The binder covers a patch of pyridoxamine 5'-phosphate oxidase where exposed phenylalanines lie among lysines and arginines. A helical minibinder of 80 residues, it meets the rings with hydrophobic side chains and the positive charges with the acidic residues of its helix 5.

Target sequence: MMRDAEKTIGNLIDKQGVSYIASISEDGFPNIKAMLPPRKRIGIKEFYFTTNTSSMRAAQYRKNPNASIYFCDKRFFRGVMLVGSMEVLEDSENKEMIWREGDTMYYPLGVTDPDYCVLKFVATSGRYYSNFKSETFEIN

Starting binder: DNFIKEEFGEEAAKSENQLYLLFYAYAIAKQRGISREDFLEQFDEYLASYGVDISDDLDALDEMLEQADKNPEFLESLLQ

A model of the two together, with the target as the first chain:
């Protein structure tokens, strides 16, 4: 099960081609969007994503940073939810940190494209779902 | 010797959902007296022979099979 939570959750996350992120609308309803995998993670504590600065998601997180992210392992019908906060970052240092060759397909003006921003997720807890049981865990 | 390679082919190995195959093959392994450890080694080798890498998932799969052992009616139902 979770003999080593960081290893188990990290290995699960590293195998997924899609991330799901949740945000809170102005009306208080959860919104969910499929995303590319995280561009970078530090353990299972911090995760970095690219998104459009102009997106509804970025606007929602600026108003309410409460967030969760989810990774689904369809191969073995298991998954993990991480709960925490999302910060919208537009500074050059974070944008350069996760920029990849080929991102000009999405951001034609390059790493300084004003419609390119970074979402930094910081987890405080999570829940792991496997066949037969689920388990909540804290992330320090 | 790897019974999983004898019973299943490339189509099963490359399925997007491996959960049924995992439990079904494990139920057979238990019926044949194959240990959980030996089964996982064979399952890993079977998938690897078709280019499917689950080496980083083996601890999590062992935990799932350990839980399945606590529910023998479930495993037996797969062989019906």
């Amino acid at each position: 099960m979770m003999r080593d939570a960081e290893k188990t959750i990290g290995n699960l996350i590293d195998k997924q081609g899609v991330s799901y992120i949740a945000s809170i609308s102005e009306d208080g309803f959860p919104n969910i969007k499929a995303m590319l995998p995280p561009r970078k993670r530090i353990g299972i504590k911090e995760f970095y994503f690219t998104t459009n600065t102009s997106s509804m998601r970025a606007a929602q997180y600026r108003k309410n940073p409460n967030a969760s992210i989810y990774f689904c392992d369809k191969r073995f019908f298991r998954g993990v939810m991480l709960v925490g906060s999302m910060e919208v970052l537009e500074d050059s240092e974070n944008k350069e940190m996760i920029w990849r060759e080929g991102d000009t397909m999405y951001y034609p003006l390059g790493v300084t494209d004003p419609d390119y921003c970074v979402l930094k997720f910081v987890a405080t807890s999570g829940r792991y779902y496997s066949n037969f049981k689920s388990e909540t865990f804290e992330i320090n | 010797d790897n019974f999983i390679k004898e019973e299943f082919g490339e189509e099963a190995a490359k399925s997007e959902n491996q959960l049924y195959l995992l439990f079904y093959a494990y139920a057979i392994a238990k019926q044949r007296g194959i240990s959980r450890e030996d089964f996982l080694e064979q399952f890993d080798e079977y998938l690897a022979s078709y280019g499917v890498d689950i080496s980083d998932d083996l601890d999590a799969l062992d935990e799932m099979l350990e839980q399945a052992d606590k529910n023998p009616e479930f495993l037996e139902s797969l062989l019906q």

All structures and effects described here come from computational prediction, and none from measurement. Each round edits the template, meaning the best binder so far.

## Round 1: E16K+N17H

Q: Binder loop residues E16 and N17 only graze the target's K74 and R75. What does E16K+N17H do?

A: It is predicted to be strongly deleterious, and the binder can no longer be placed reliably. Turning a negative charge positive beside two basic residues may cause repulsion, though the histidine could also contribute.

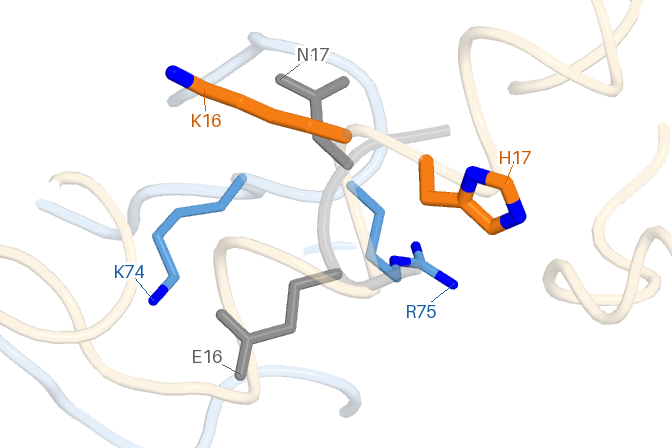
E16K+N17H overlaid on the earlier pose, with old side chains gray, new ones orange, and target K74 and R75 blue. Dashes in these pictures mark polar contacts in a single prediction; the text follows the consensus of the predictions, so the two can differ.

## Round 2: D57S+D62Q

Q: On helix 5, D57 forms salt bridges with target K15, R75 and R78, near the target's acidic D73, while D62 pairs with target R3. How does D57S+D62Q fare?

A: The calculation heavily disfavors it and finds no dependable complex. Losing the salt bridges probably outweighs any relief from repulsion by D73.

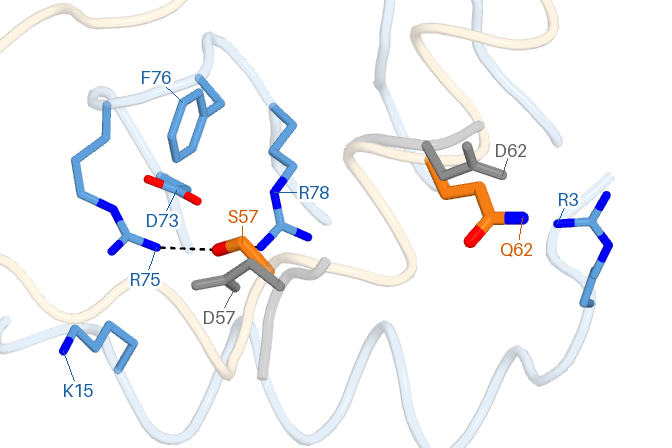
D57S+D62Q with target R3, K15, D73, R75 and R78.

## Round 3: Q18W

Q: In helix 3, Q18 rests against target F76 and shares a backbone hydrogen bond with target R75. What follows from Q18W?

A: It underperforms badly in silico, leaving the binding mode uncertain. The contacts do not explain why this template responds so poorly, since tryptophan offers the same backbone groups.

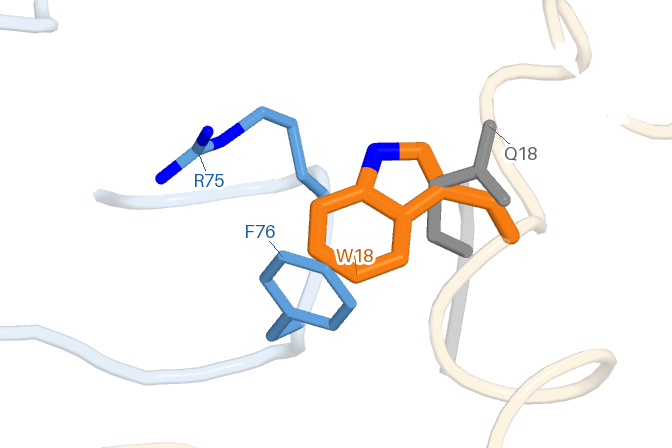
Q18W overlaid on the earlier pose, beside target R75 and F76.

## Round 4: F43M+L61A

Q: F43 in helix 4 and L61 in helix 5 both press against target F76. What is the effect of F43M+L61A?

A: Binding is predicted to weaken greatly, and no clear arrangement emerges. Removing a ring and shortening a leucine together likely strips hydrophobic cover from F76.

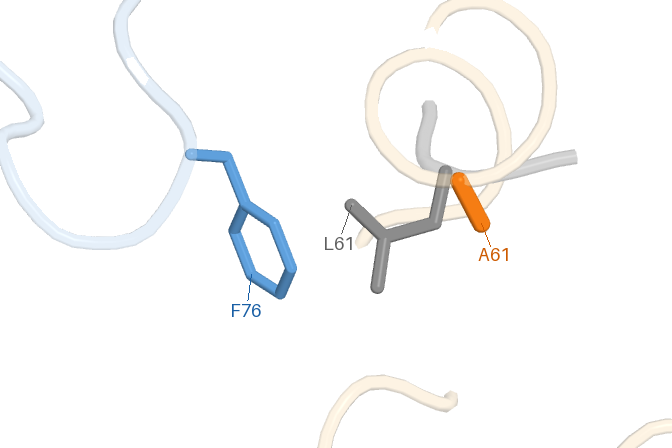
L61A beside target F76.

## Round 5: L61S+E63F

Q: L61 contacts target F76, and nearby E63 makes a salt bridge with target R3. What happens with L61S+E63F?

A: The pair is strongly disfavored by the calculation, with no trustworthy placement. Serine is presumably a poor partner for an aromatic ring, and phenylalanine cannot form the salt bridge. Either could be responsible.

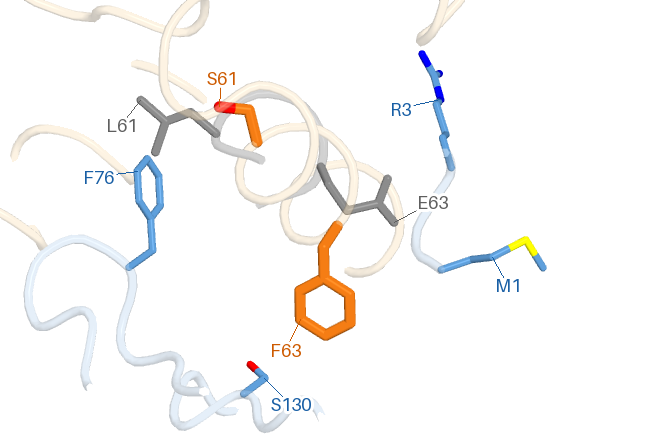
L61S+E63F with target M1, R3, F76 and S130.

## Round 6: D57Q+L61Q

Q: D57 sits among the target's K15, R75 and R78, and L61 lies against its F76. How does D57Q+L61Q compare with the template?

A: It underperforms by a wide margin in silico and has no settled position. Glutamine can form hydrogen bonds, but probably replaces neither a negative charge nor a nonpolar surface.

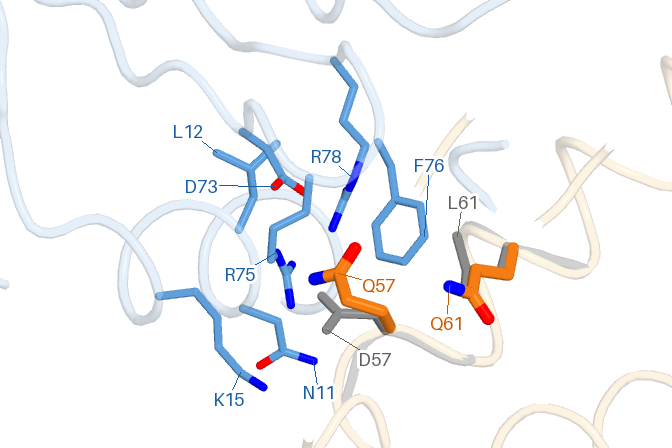
D57Q+L61Q overlaid on the earlier pose, near target K15, R75, F76 and R78.

## Round 7: Q67E+N71H

Q: Q67 in helix 5 leans on target F132 and K133, and loop residue N71 brushes F132. What does Q67E+N71H bring?

A: It is predicted to be beneficial and becomes the template. E67 forms a salt bridge with target K133, which H71 touches only lightly. The new charge pair is a plausible reason, although neither edit is tested alone.

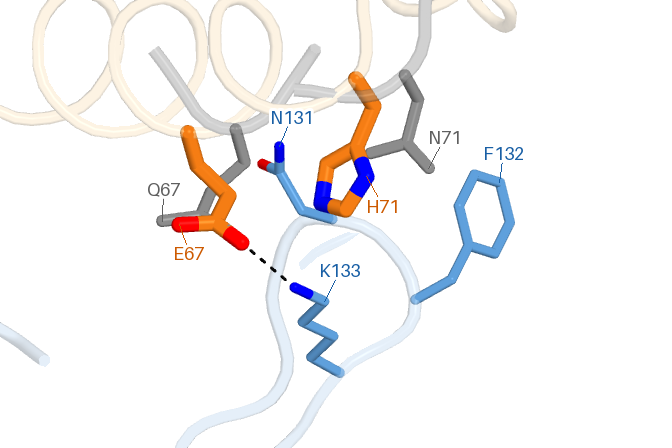
Q67E+N71H with target N131, F132 and K133.

## Round 8: Q18E+E67L

Q: Q18 meets target F76 and the backbone of target R75, while E67 pairs with target K133. Where does Q18E+E67L lead?

A: It is predicted to weaken binding sharply, and the complex becomes uncertain. Leucine cannot keep the salt bridge, and a charge beside F76 may carry a further cost.

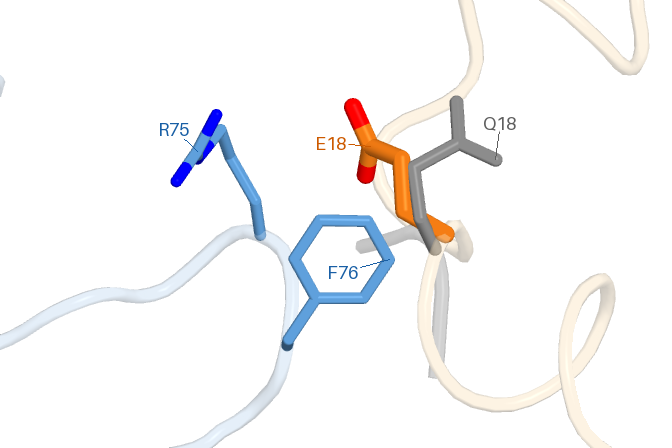
Q18E beside target R75 and F76.

## Round 9: E66W

Q: E66 is one of the helix 5 acids paired with target R3. How does E66W turn out?

A: The calculation disfavors it. W66 lies against target M2 and R3, and the binder shifts. Binder D53 and D56 now engage target R75, and D57 meets target F76. However, Q18 and L19 lose their backbone hydrogen bonds to R75, and Q18 leaves F76. The gains apparently do not repay these losses and the missing salt bridge.

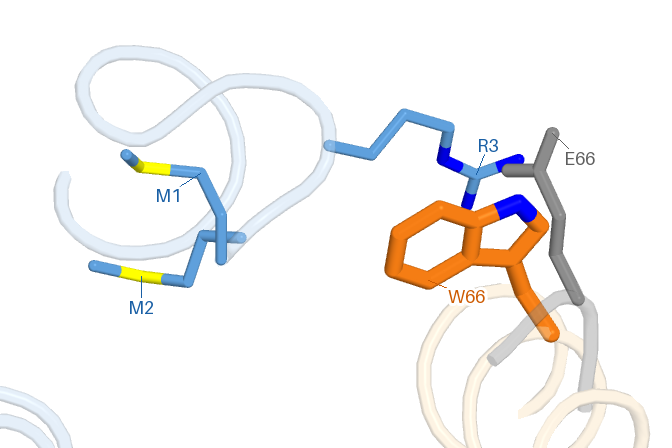
E66W near target M1, M2 and R3, with the old binder overlaid on the new pose.

## Round 10: M64S+E67W

Q: In helix 5, M64 touches target N131 and makes a backbone hydrogen bond to it, while E67 pairs with target K133. What comes of M64S+E67W?

A: It is predicted to be deleterious. S64 hydrogen-bonds to N131 and W67 spreads over target N131, F132 and K133, but the salt bridge disappears, and binder L22 and F43 lose contact with target F76. Added surface at one site seems to cost fit at another.

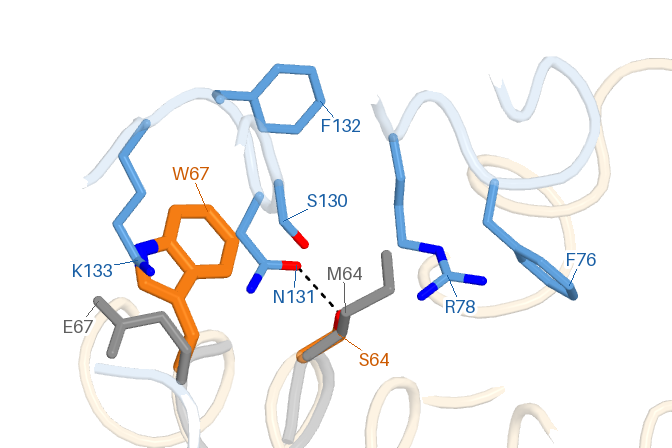
M64S+E67W with target F76, R78, N131, F132 and K133.

## Round 11: F23S+L61V

Q: In this template, F23 of helix 3 just skims target N131, and L61 rests on target F76. What does F23S+L61V do?

A: The variant underperforms in silico. S23 makes no lasting target contact. V61 still reaches F76, joined by binder M64, but F43 loses that ring and L19 loses target F77. The smaller side chains may loosen the surrounding packing.

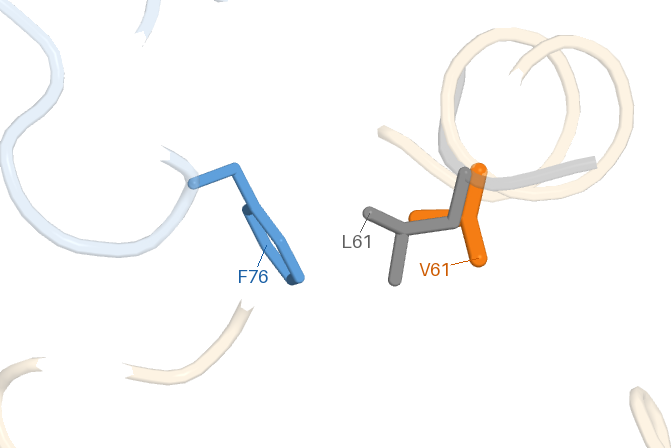
L61V beside target F76.

## Round 12: F23L

Q: F23 has only its glancing contact with target N131. What is expected from F23L?

A: This edit is predicted to strengthen binding and is carried forward. L23 settles against target F132, and binder M64 gains contact with target R78 and F132. Leucine may fit better than the rigid ring while retaining hydrophobic bulk that serine lacks.

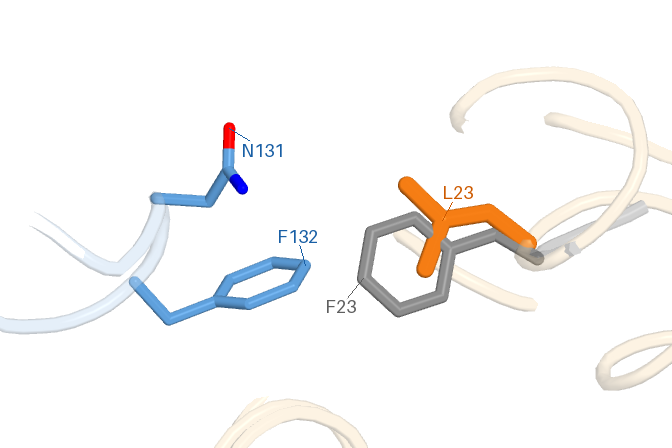
F23L with target N131 and F132.

## Round 13: Q18W+E73A

Q: Q18 still touches target F76 and bonds to the backbone of target R75, whereas E73 in helix 6 has no persistent target contact. How does Q18W+E73A fare?

A: The calculation favors it, and both edits enter the template. W18 keeps those contacts and also lies along R75, though binder I54 leaves F76. Tryptophan's broad face may suit the arginine. Yet Q18W alone is strongly disfavored in round 3, so the difference presumably lies in E73A, the edits adopted in between, or both.

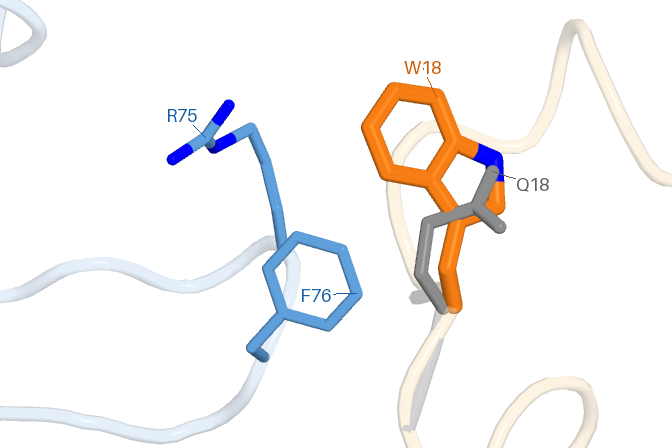
Q18W beside target R75 and F76.

## Round 14: S15G+E37A

Q: Neither S15 in helix 2 nor E37 in helix 4 touches the target consistently. What is the effect of S15G+E37A?

A: It is predicted to be highly deleterious. Neither new residue engages the target, and binder I54 regains target F76, so the contacts offer no explanation. Glycine might destabilize its helix.

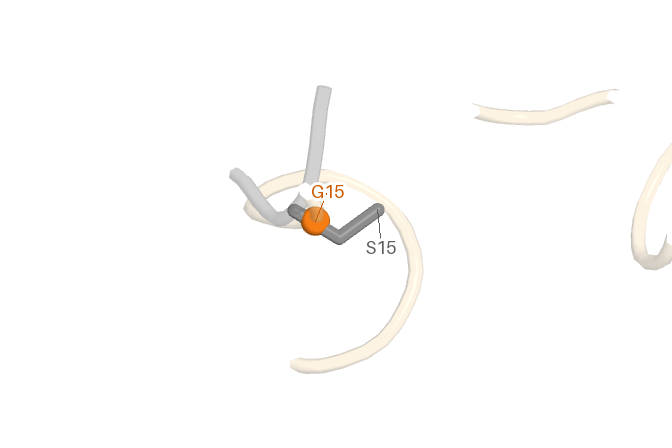
S15G, with no target residue near enough to show.

## Round 15: N17L+D53N

Q: In the binder's loops, N17 now lies against target F77, and D53 makes a backbone hydrogen bond to target K15. What happens with N17L+D53N?

A: The design underperforms severely in silico, with no reliable placement. Leucine may suit the loop's shape less well than asparagine, or losing an acid near K15 may reduce attraction.

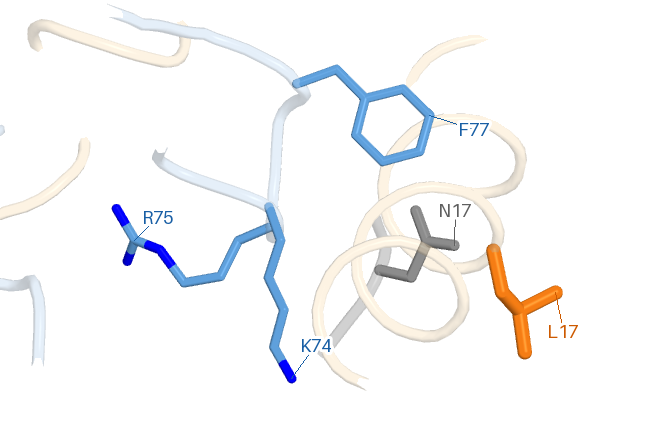
N17L overlaid on the earlier pose, near target K74, R75 and F77.

## Round 16: F43L+A68L

Q: F43 contacts target F76, and A68 in helix 5 sits against target F132. How does F43L+A68L compare?

A: It is predicted to weaken binding greatly, and no convincing complex forms. Both positions stay hydrophobic, which suggests a problem of shape: leucine may cover too little at 43 or take too much room at 68.

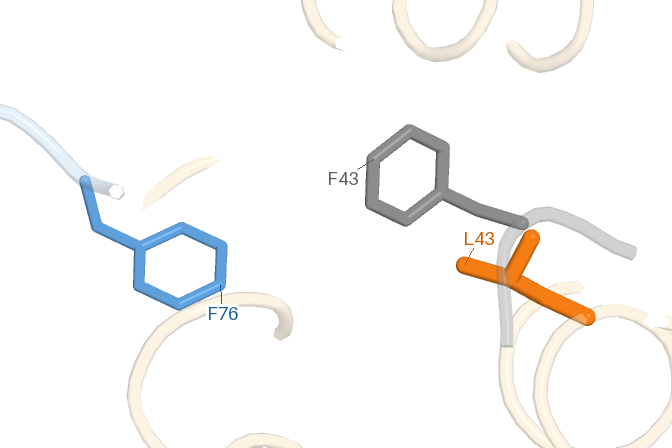
F43L beside target F76.

## The resulting design

The best design comes from round 13 and carries Q18W+F23L+Q67E+N71H+E73A. It far outperforms the starting binder in silico.

Final sequence: DNFIKEEFGEEAAKSENWLYLLLYAYAIAKQRGISREDFLEQFDEYLASYGVDISDDLDALDEMLEEADKHPAFLESLLQ

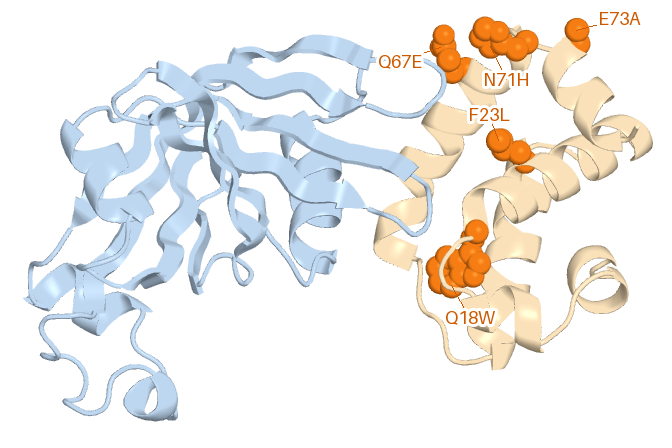
The final complex, with the target pale blue, the binder pale orange, and side chains that differ from the start as orange spheres.

## What this target wants

The predictions favor closely fitted hydrophobic side chains around the target's phenylalanines. Binder W18, L19, L22, F43 and L61 surround target F76, while binder L23, M64, A68 and F74 line target F132. Leucine at 23 is the only gain isolated by a single edit, and tryptophan at 18 is favored only in combination with other edits. The backbone at 18 and 19 hydrogen-bonds to target R75.

The predictions also favor acids opposite the target's basic residues: binder D57 facing K15, R75 and R78; D59 facing K7; D62, E63 and E66 facing R3; and E67 facing K133.

Mostly on the evidence of paired edits, they argue against removing acids from helix 5, making positions 43 and 61 smaller or more polar, enlarging 68, or adding positive charge near target K74 and R75. Even positions without steady target contact, such as 15 and 37, should not be assumed free to change.